# Editing a nanobody against a CSD domain-containing protein

Target, a CSD domain-containing protein: MEEINALIGPSLGKSPTKQPKAKRKPGVVISFDANKGYGFIKGHGRSIFFHINECDEMDTVNIPVGERVSYEVGKDSSGKRCAVNVKSEAKR

Starting nanobody, numbered sequentially along the chain: EVQLVESGGGLVQPGGSLRLSCAASGFEFDDHDIIGWVRRAPGKGEELVARIFIYFDETSYADSVKGRFTISADISKNTAYLQMNSLRVEDTAVYYCARGDFYRALSPNSFKYWGQGTLVTVSS

Predicted complex (target, then binder):
């Protein structure tokens, strides 16, 4: 079987090329439904939905309104905008 | 400076249709918003006729209007709508657009921001 290519030259060096990456954003929890396990976070723009399955390193039994958090913007399985990797910024 | 401005009211014959619009200014509708249409007829209390929870695209209607009225929202136009079909004399009322906090606006008392209202008169 013929080889499909020669090795492409030096692999992409990452040091001089910096692409924008998903940044963590600060926000404040503005609503939380403990029975359904979701709520909304307000940052510098439109509010964003979050589910407790996306919370990390925080207590999700009862998330108070006003809790300071950080998150990344992602999409759910239907393509709707949601918060992912949500963490409390009030950690001890 | 949060404002909701309704339009589209007027006089219409029974069986007719109207489309009400609710434009928001001073804020933008977003996914956590619940938008409702509340009506008040003379001598009556307030009735929540329709609501929409934007994130879930979840709608609900009063039994009195179910099957005849349709609520919708267009976030890109910062506007909510109420399509009213098969209008009846008892639909005569002032219709208010209202915005609720977060979720589960189940009654008129749950809404914090209100428009000025638009009059709908259904008469022969």
């Amino acid at each position: 079987m013929e080889e499909i290519n020669a090795l492409i030259g030096p692999s992409l060096g990452k040091s001089p090329t910096k692409q924008p990456k998903a940044k963590r954003k600060p926000g404040v929890v503005i609503s939380f439904d403990a029975n359904k396990g979701y709520g909304f976070i307000k940052g510098h723009g439109r509010s964003i939905f979050f589910h407790i399955n996306e919370c990390d390193e925080m207590d999700t039994v009862n998330i108070p309104v006003g809790e300071r958090v950080s998150y990344e913007v992602g999409k759910d399985s239907s393509g709707k905008r949601c918060a992912v990797n949500v963490k409390s910024e009030a950690k001890r | 400076e949060v404002q909701l401005v309704e339009s589209g009211g007027g006089l219409v014959q029974p069986g007719g249709s109207l489309r009400l619009s609710c434009a928001a200014s001073g804020f933008e509708f977003d996914d956590h918003d619940i938008i409702g249409w509340v009506r008040r007829a003379p001598g009556k209390g307030e009735e929540l006729v329709a609501r929409i929870f934007i994130y879930f695209d979840e709608t609900s209607y009063a039994d009195s209007v179910k099957g005849r009225f349709t609520i919708s929202a267009d976030i890109s136009k910062n506007t909510a709508y109420l399509q009213m079909n098969s209008l009846r004399v008892e639909d005569t009322a002032v219709y208010y657009c209202a915005r609720g906090d977060f979720y589960r606006a189940l009654s008129p008392n749950s809404f914090k921001y209100w428009g000025q209202g638009t009059l709908v008169t259904v008469s022969s």

Every structure and outcome here is computed, so effects on binding are plausible estimates rather than measurements.

## 1. D30Y+D31N+R104T

Binder Asp30 touches target Arg46 and hydrogen-bonds to Ser47, Asp31 grazes target Phe40, and Arg104 lies near like-charged target Lys36. What does neutralizing all three do?

Prediction: The variant ranks far lower, with no reliable pose. Losing Asp30's hydrogen bonds may outweigh any relief from repulsion.

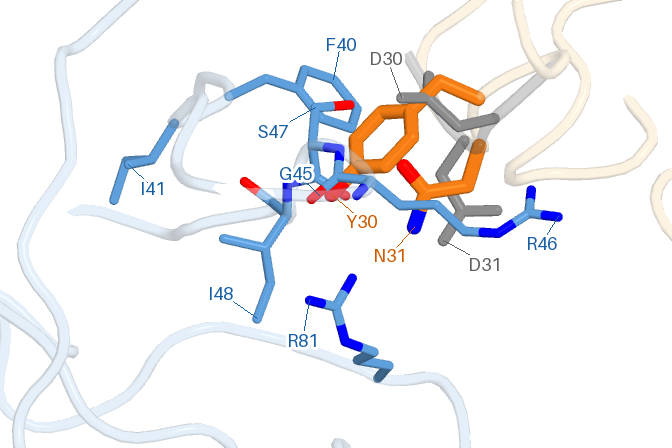
D30Y+D31N overlaid on the earlier pose near target Phe40, Arg46 and Ser47, with old side chains gray, new ones orange and target residues blue. In every panel, a dashed line is a polar contact in that particular model; a bond that most other predictions lack is treated as absent in the text.

## 2. F102D+Y103F+R104L

In the binder's CDR3, Phe102 touches target Ser31, Tyr103 touches target Asp33, and Arg104 neighbors target Lys36. How does replacing them fare?

Prediction: It ranks lower. The docking is uncertain, so contacts cannot explain why.

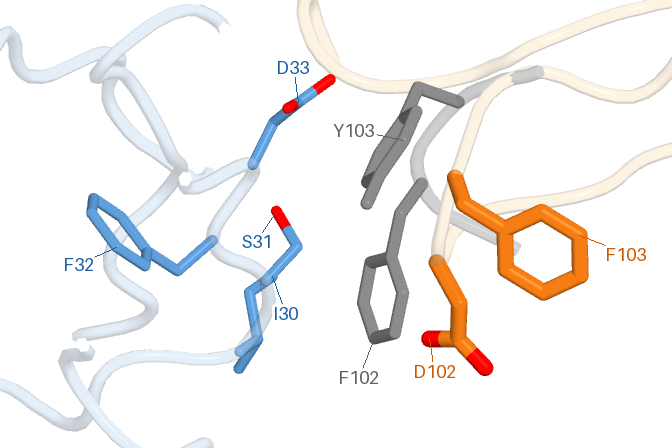
F102D+Y103F overlaid on the earlier pose near target Ser31 and Asp33.

## 3. F29K+H32E+F56I

Binder Phe29 brushes target Arg46, His32 meets target Ile30, Phe40 and Ser47, and Phe56 rests against target Tyr38 and Phe49. What happens without these binder rings?

Prediction: The design ranks far lower and lacks a dependable pose, perhaps because the target's aromatic surface prefers flat partners.

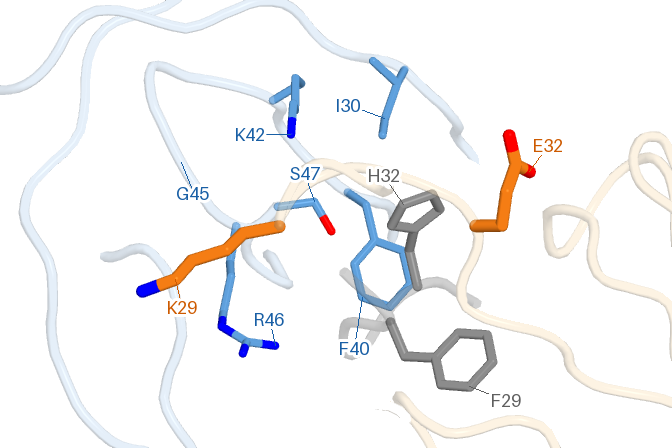
F29K+H32E overlaid on the earlier pose near target Phe40, Arg46 and Ser47.

## 4. D30H+H32M+Y103N

In CDR1, Asp30 and His32 hydrogen-bond to target Ser47, while CDR3's Tyr103 touches target Asp33. How do the replacements compare?

Prediction: They rank far lower, with no clear placement. Disrupted bonding to target Ser47 is one possible cause.

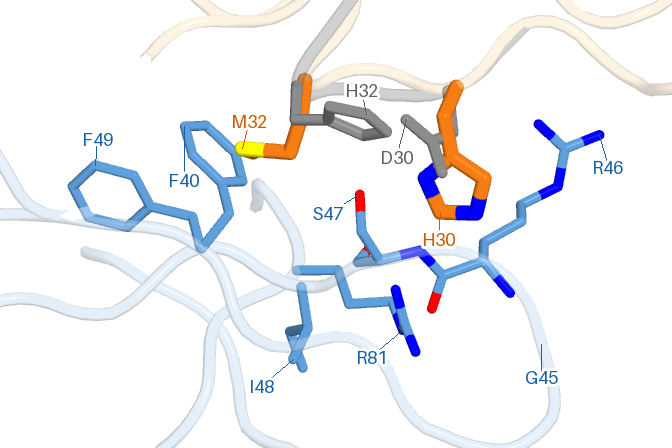
D30H+H32M overlaid on the earlier pose near target Phe40 and Ser47.

## 5. E28I+F102D+Y103F

Binder Glu28 grazes target Arg46, while Phe102 and Tyr103 touch target Ser31 and Asp33, respectively. What follows from editing these three?

Prediction: The rank is about level, and the starting design stays. Ile28 and Asp102 make no lasting contact, but Phe103 reaches target Ser31, Phe32, Asp33 and Phe40. Comparison with variant 2 suggests R104L was costly there, though E28I also differs.

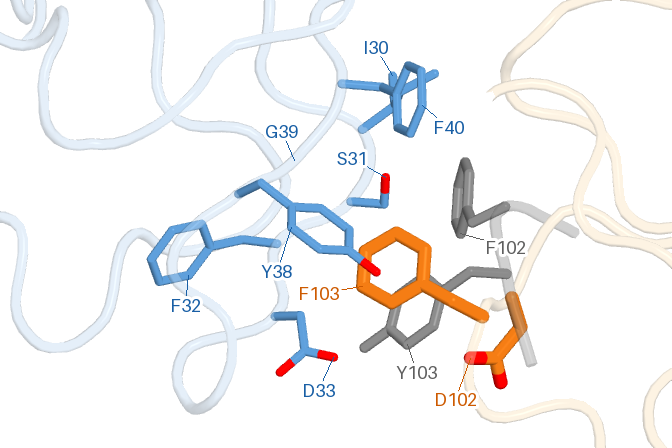
F102D+Y103F beside target Ser31, Phe32, Asp33 and Phe40.

## 6. Y55W+F56H+F102N

In CDR2, Tyr55 contacts target Phe40, Phe49 and Lys80, and Phe56 contacts target Tyr38 and Phe49. What if both rings change, along with Phe102 beside target Ser31?

Prediction: This ranks far lower, without a trustworthy pose. Bulkier tryptophan and more polar histidine may fit the aromatic patch poorly.

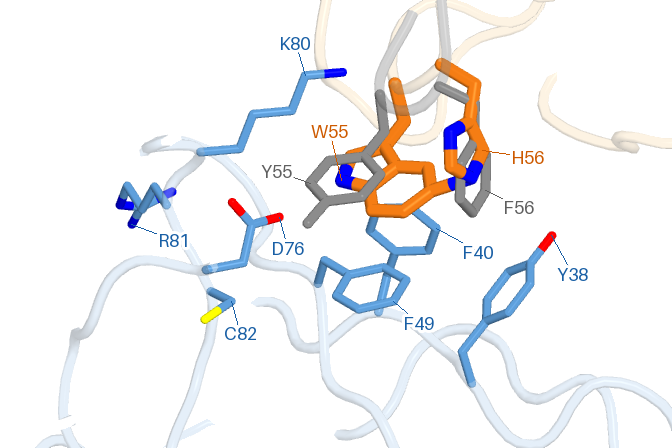
Y55W+F56H beside target Tyr38, Phe40 and Phe49.

## 7. D30E+D31P+Y103F

Binder Asp30 meets target Arg46 and Ser47, Asp31 skims target Phe40, and Tyr103 touches target Asp33. What comes of a longer acid, a proline and a ring without its hydroxyl?

Prediction: The variant ranks far higher and becomes the best design so far, carrying all three edits forward. Glu30 forms a salt bridge with target Lys42, keeping the Arg46 contact and the bond to Ser47's backbone. Pro31 nestles against target Phe40, Arg46 and Ser47, and Phe103 against target Ser31, Phe32, Asp33 and Tyr38. Binder Ile75 and Phe102 gain contact with target Arg46 and Phe40, respectively.

Glutamate's reach and proline's rigidity may both help. No edit is isolated, and Y103F brought no net gain with its partners in variant 5.

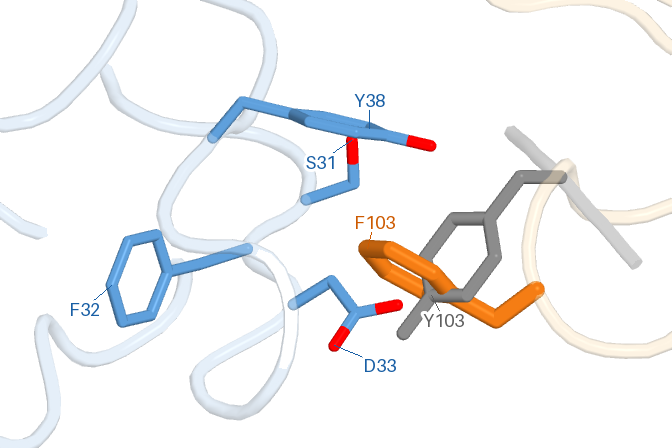
Y103F beside target Ser31, Phe32, Asp33 and Tyr38.

## 8. F29Y+E30A+F56M

Binder Phe29 brushes target Arg46, Glu30 pairs with target Lys42, and Phe56 lies against target Tyr38 and Phe49. Where do these edits leave the design?

Prediction: It ranks far lower, with uncertain docking. Alanine cannot form the salt bridge, and methionine may pack less well than a ring.

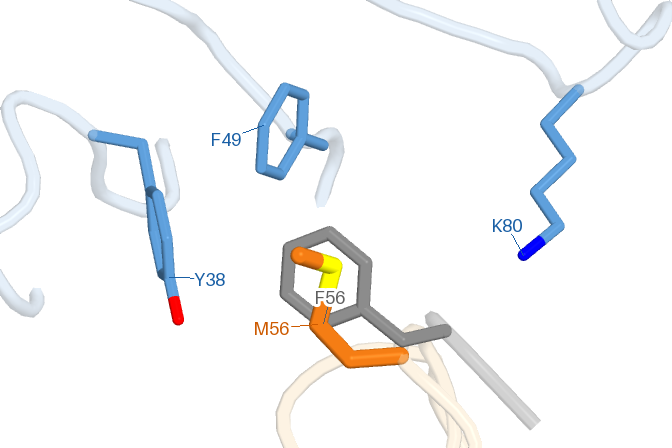
F56M beside target Tyr38, Phe49 and Lys80.

## 9. P31D+H32N+F103L

Binder Pro31 and His32 together cover target Ile30, Phe40, Arg46 and Ser47, while Phe103 meets target Ser31 through Asp33 and Tyr38. What does exchanging them do?

Prediction: The result ranks far lower. Asp31 makes only glancing contact, Asn32 keeps the bond to target Ser47 but loses Ile30, and Leu103 loses target Tyr38. Binder Glu30 and Ile75 also leave target Arg46. Reduced packing probably outweighs Glu30's added bond to target Ser47.

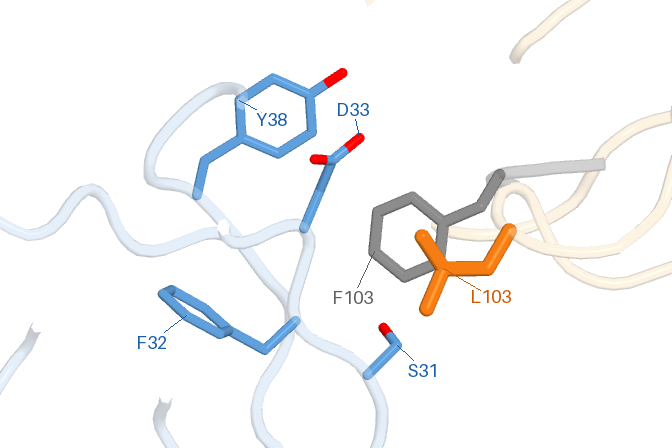
F103L beside target Ser31, Phe32, Asp33 and Tyr38.

## 10. P31S+F102I+F103R

Binder Pro31 sits against target Phe40, Arg46 and Ser47, while Phe102 and Phe103 share the target's patch around Phe32 and Tyr38. How does this combination fare?

Prediction: It ranks far lower, and no convincing pose emerges. Serine and arginine may be too polar for these packing sites.

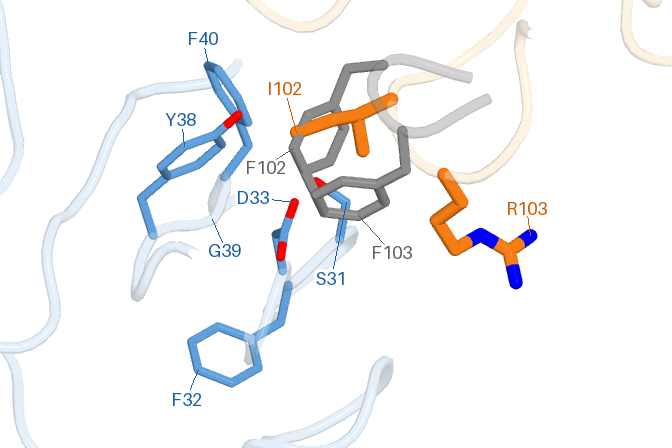
F102I+F103R beside target Phe32, Asp33 and Tyr38.

## 11. D33Q+F102D+P108I

The binder's own Asp33 and Pro108 make no steady contact, whereas Phe102 touches target Ser31 through Asp33, Tyr38 and Phe40. What happens when all three change?

Prediction: The variant ranks higher, and its edits join the best design so far. None of the new residues holds a target contact. Elsewhere, His32 gains a backbone hydrogen bond to target Ser47, Phe103 reaches target Phe40, and Arg104 meets target Asp33, while Ile75 leaves target Arg46. The benefit may be indirect, through loops settling differently.

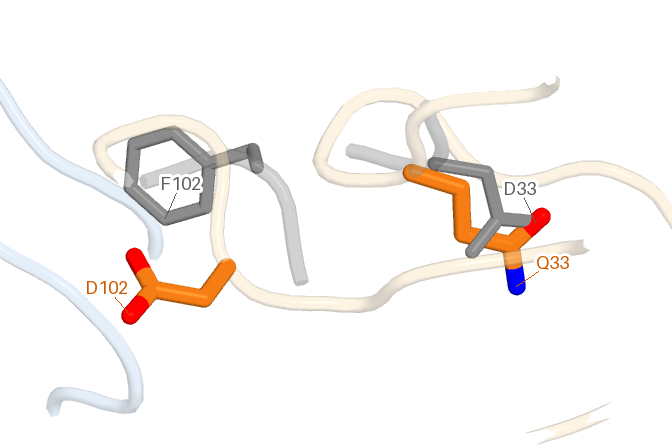
D33Q+F102D with the old binder overlaid on the new pose and no target residue near enough to draw.

## 12. F29W+E30Q+F56Y

Binder Phe29 grazes target Arg46, Glu30 pairs with target Lys42, and Phe56 meets target Tyr38 and Phe49. How do chemically similar residues compare?

Prediction: They rank far lower. Tyr56 keeps both partners, but Trp29 has no stable contact and Gln30 retains only the bond to target Ser47's backbone. Binder Pro31 and His32 also lose some contact with that serine. The missing salt bridge plausibly contributes.

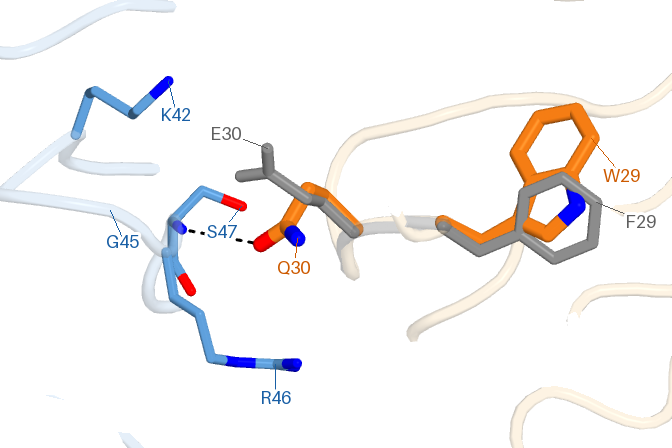
F29W+E30Q beside target Lys42, Arg46 and Ser47.

## 13. H32I+Y55E+R104K

Binder His32 hydrogen-bonds to target Ser47, Tyr55 lies on target Phe40 and Phe49 while bonding to Asp76 and Lys80, and Arg104 touches target Asp33. What is the effect of replacing them?

Prediction: The design ranks far lower and cannot be placed reliably. Isoleucine's side chain cannot hydrogen-bond, and target Asp76 may repel Glu55.

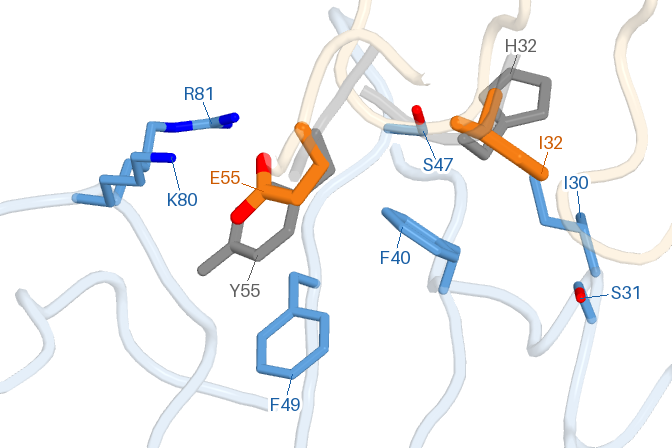
H32I+Y55E beside target Phe40, Ser47, Phe49 and Lys80.

## 14. E28N+E30I+R104S

Binder Glu28 and Glu30 form salt bridges with target Arg46 and Lys42, respectively, and Arg104 meets target Asp33. How do uncharged substitutes do?

Prediction: They rank far lower, leaving the pose unresolved. Lost charge pairing is a likely cause.

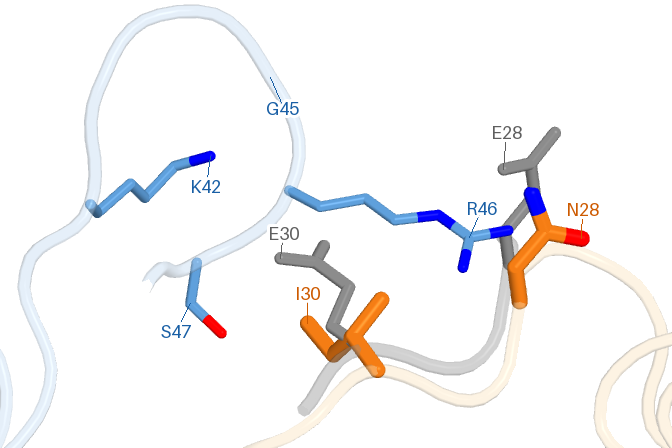
E28N+E30I beside target Lys42 and Arg46.

## 15. E30Q+Y55E+F103L

Binder Glu30 pairs with target Lys42, Tyr55 contacts target Phe40, Phe49, Asp76 and Lys80, and Phe103 covers target Ser31, Asp33, Tyr38 and Phe40. Where does this variant land?

Prediction: It ranks far lower. Leu103 keeps its patch, but both CDR1 salt bridges disappear and Glu55 touches only target Phe40. Those losses probably contribute.

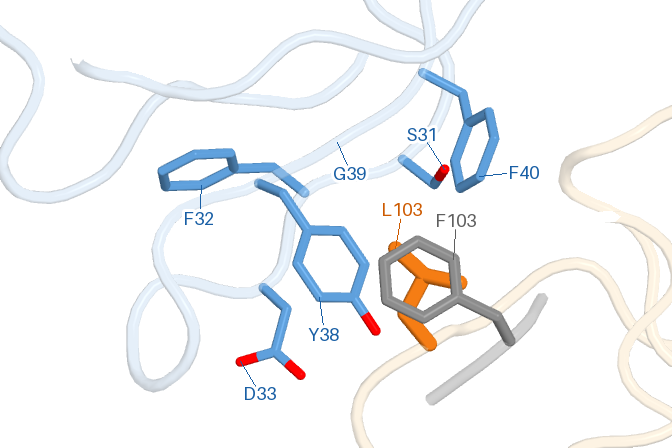
F103L beside target Ser31, Asp33, Tyr38 and Phe40.

## 16. F29T+F103E+R104F

Binder Phe29 skims target Arg46, Phe103 lies against the target's Tyr38 patch, and Arg104 touches target Asp33. What do these swaps bring?

Prediction: The variant ranks far lower. Thr29 still skims target Arg46, while Glu103 and Phe104 merely graze target Asp33. A more negative loop likely suits that acid poorly.

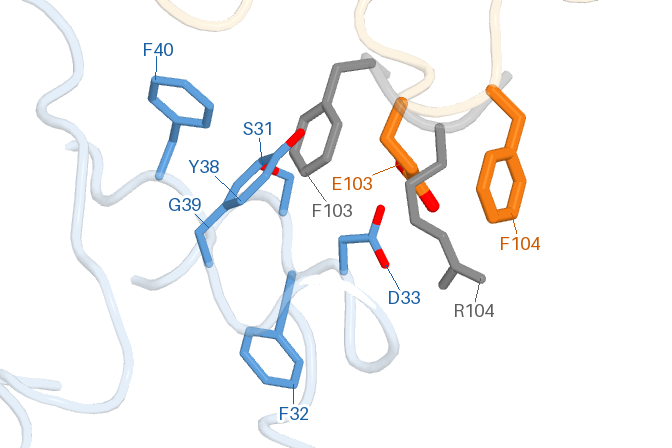
F103E+R104F beside target Asp33, Tyr38 and Phe40.

## 17. F56W+F103L+R104M

Binder Phe56 contacts target Tyr38 and Phe49, while Phe103 and Arg104 sit around target Asp33. How do hydrophobic alternatives fare?

Prediction: They rank lower. Each keeps its predecessor's partners, but binder Phe53 loses target Phe40, hinting at a shifted fit.

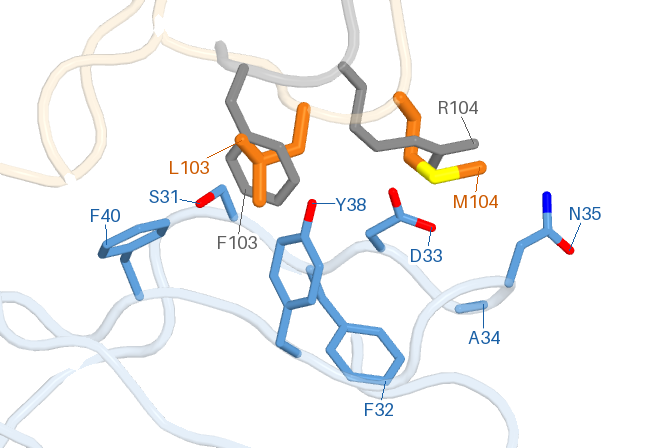
F103L+R104M beside target Asp33, Tyr38 and Phe40.

## What this target wants from a binder

The best design overall combines variants 7 and 11 as D30E+D31P+D33Q+F102D+Y103F+P108I. It ranks far higher than the start, and its interface is predicted with moderate confidence.

Final sequence: EVQLVESGGGLVQPGGSLRLSCAASGFEFEPHQIIGWVRRAPGKGEELVARIFIYFDETSYADSVKGRFTISADISKNTAYLQMNSLRVEDTAVYYCARGDDFRALSINSFKYWGQGTLVTVSS

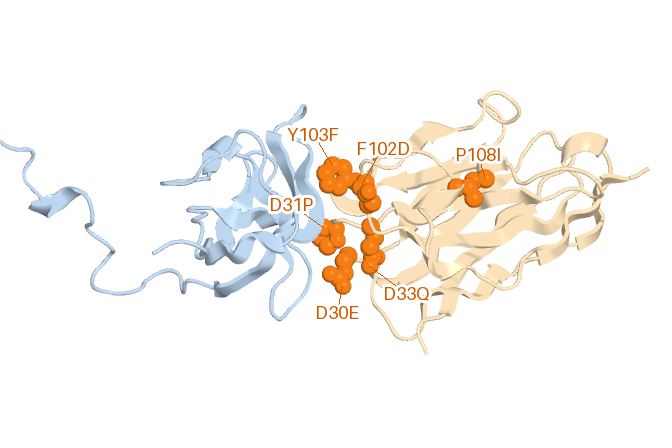
The final complex, with the target pale blue, the binder pale orange and side chains that differ from the start as orange spheres.

In CDR1, the predictions favor Glu30 reaching target Lys42, rigid Pro31 against target Phe40, and His32 combining ring packing with hydrogen bonds to target Ser47. Glu28 adds a salt bridge to target Arg46, though its importance is less clear.

They also favor binder aromatics Phe53, Tyr55, Phe56 and Phe103 across target Tyr38, Phe40 and Phe49, with Tyr55 bonding to target Asp76 and Lys80, and Arg104 beside target Asp33. Binder position 102 needs no ring.

Variants that remove the acid at binder position 30, replace His32, or put non-aromatic residues at 55, 56 or 103 all rank lower, so the predictions argue against these changes. Because edits always come in groups, each single-position preference remains an inference.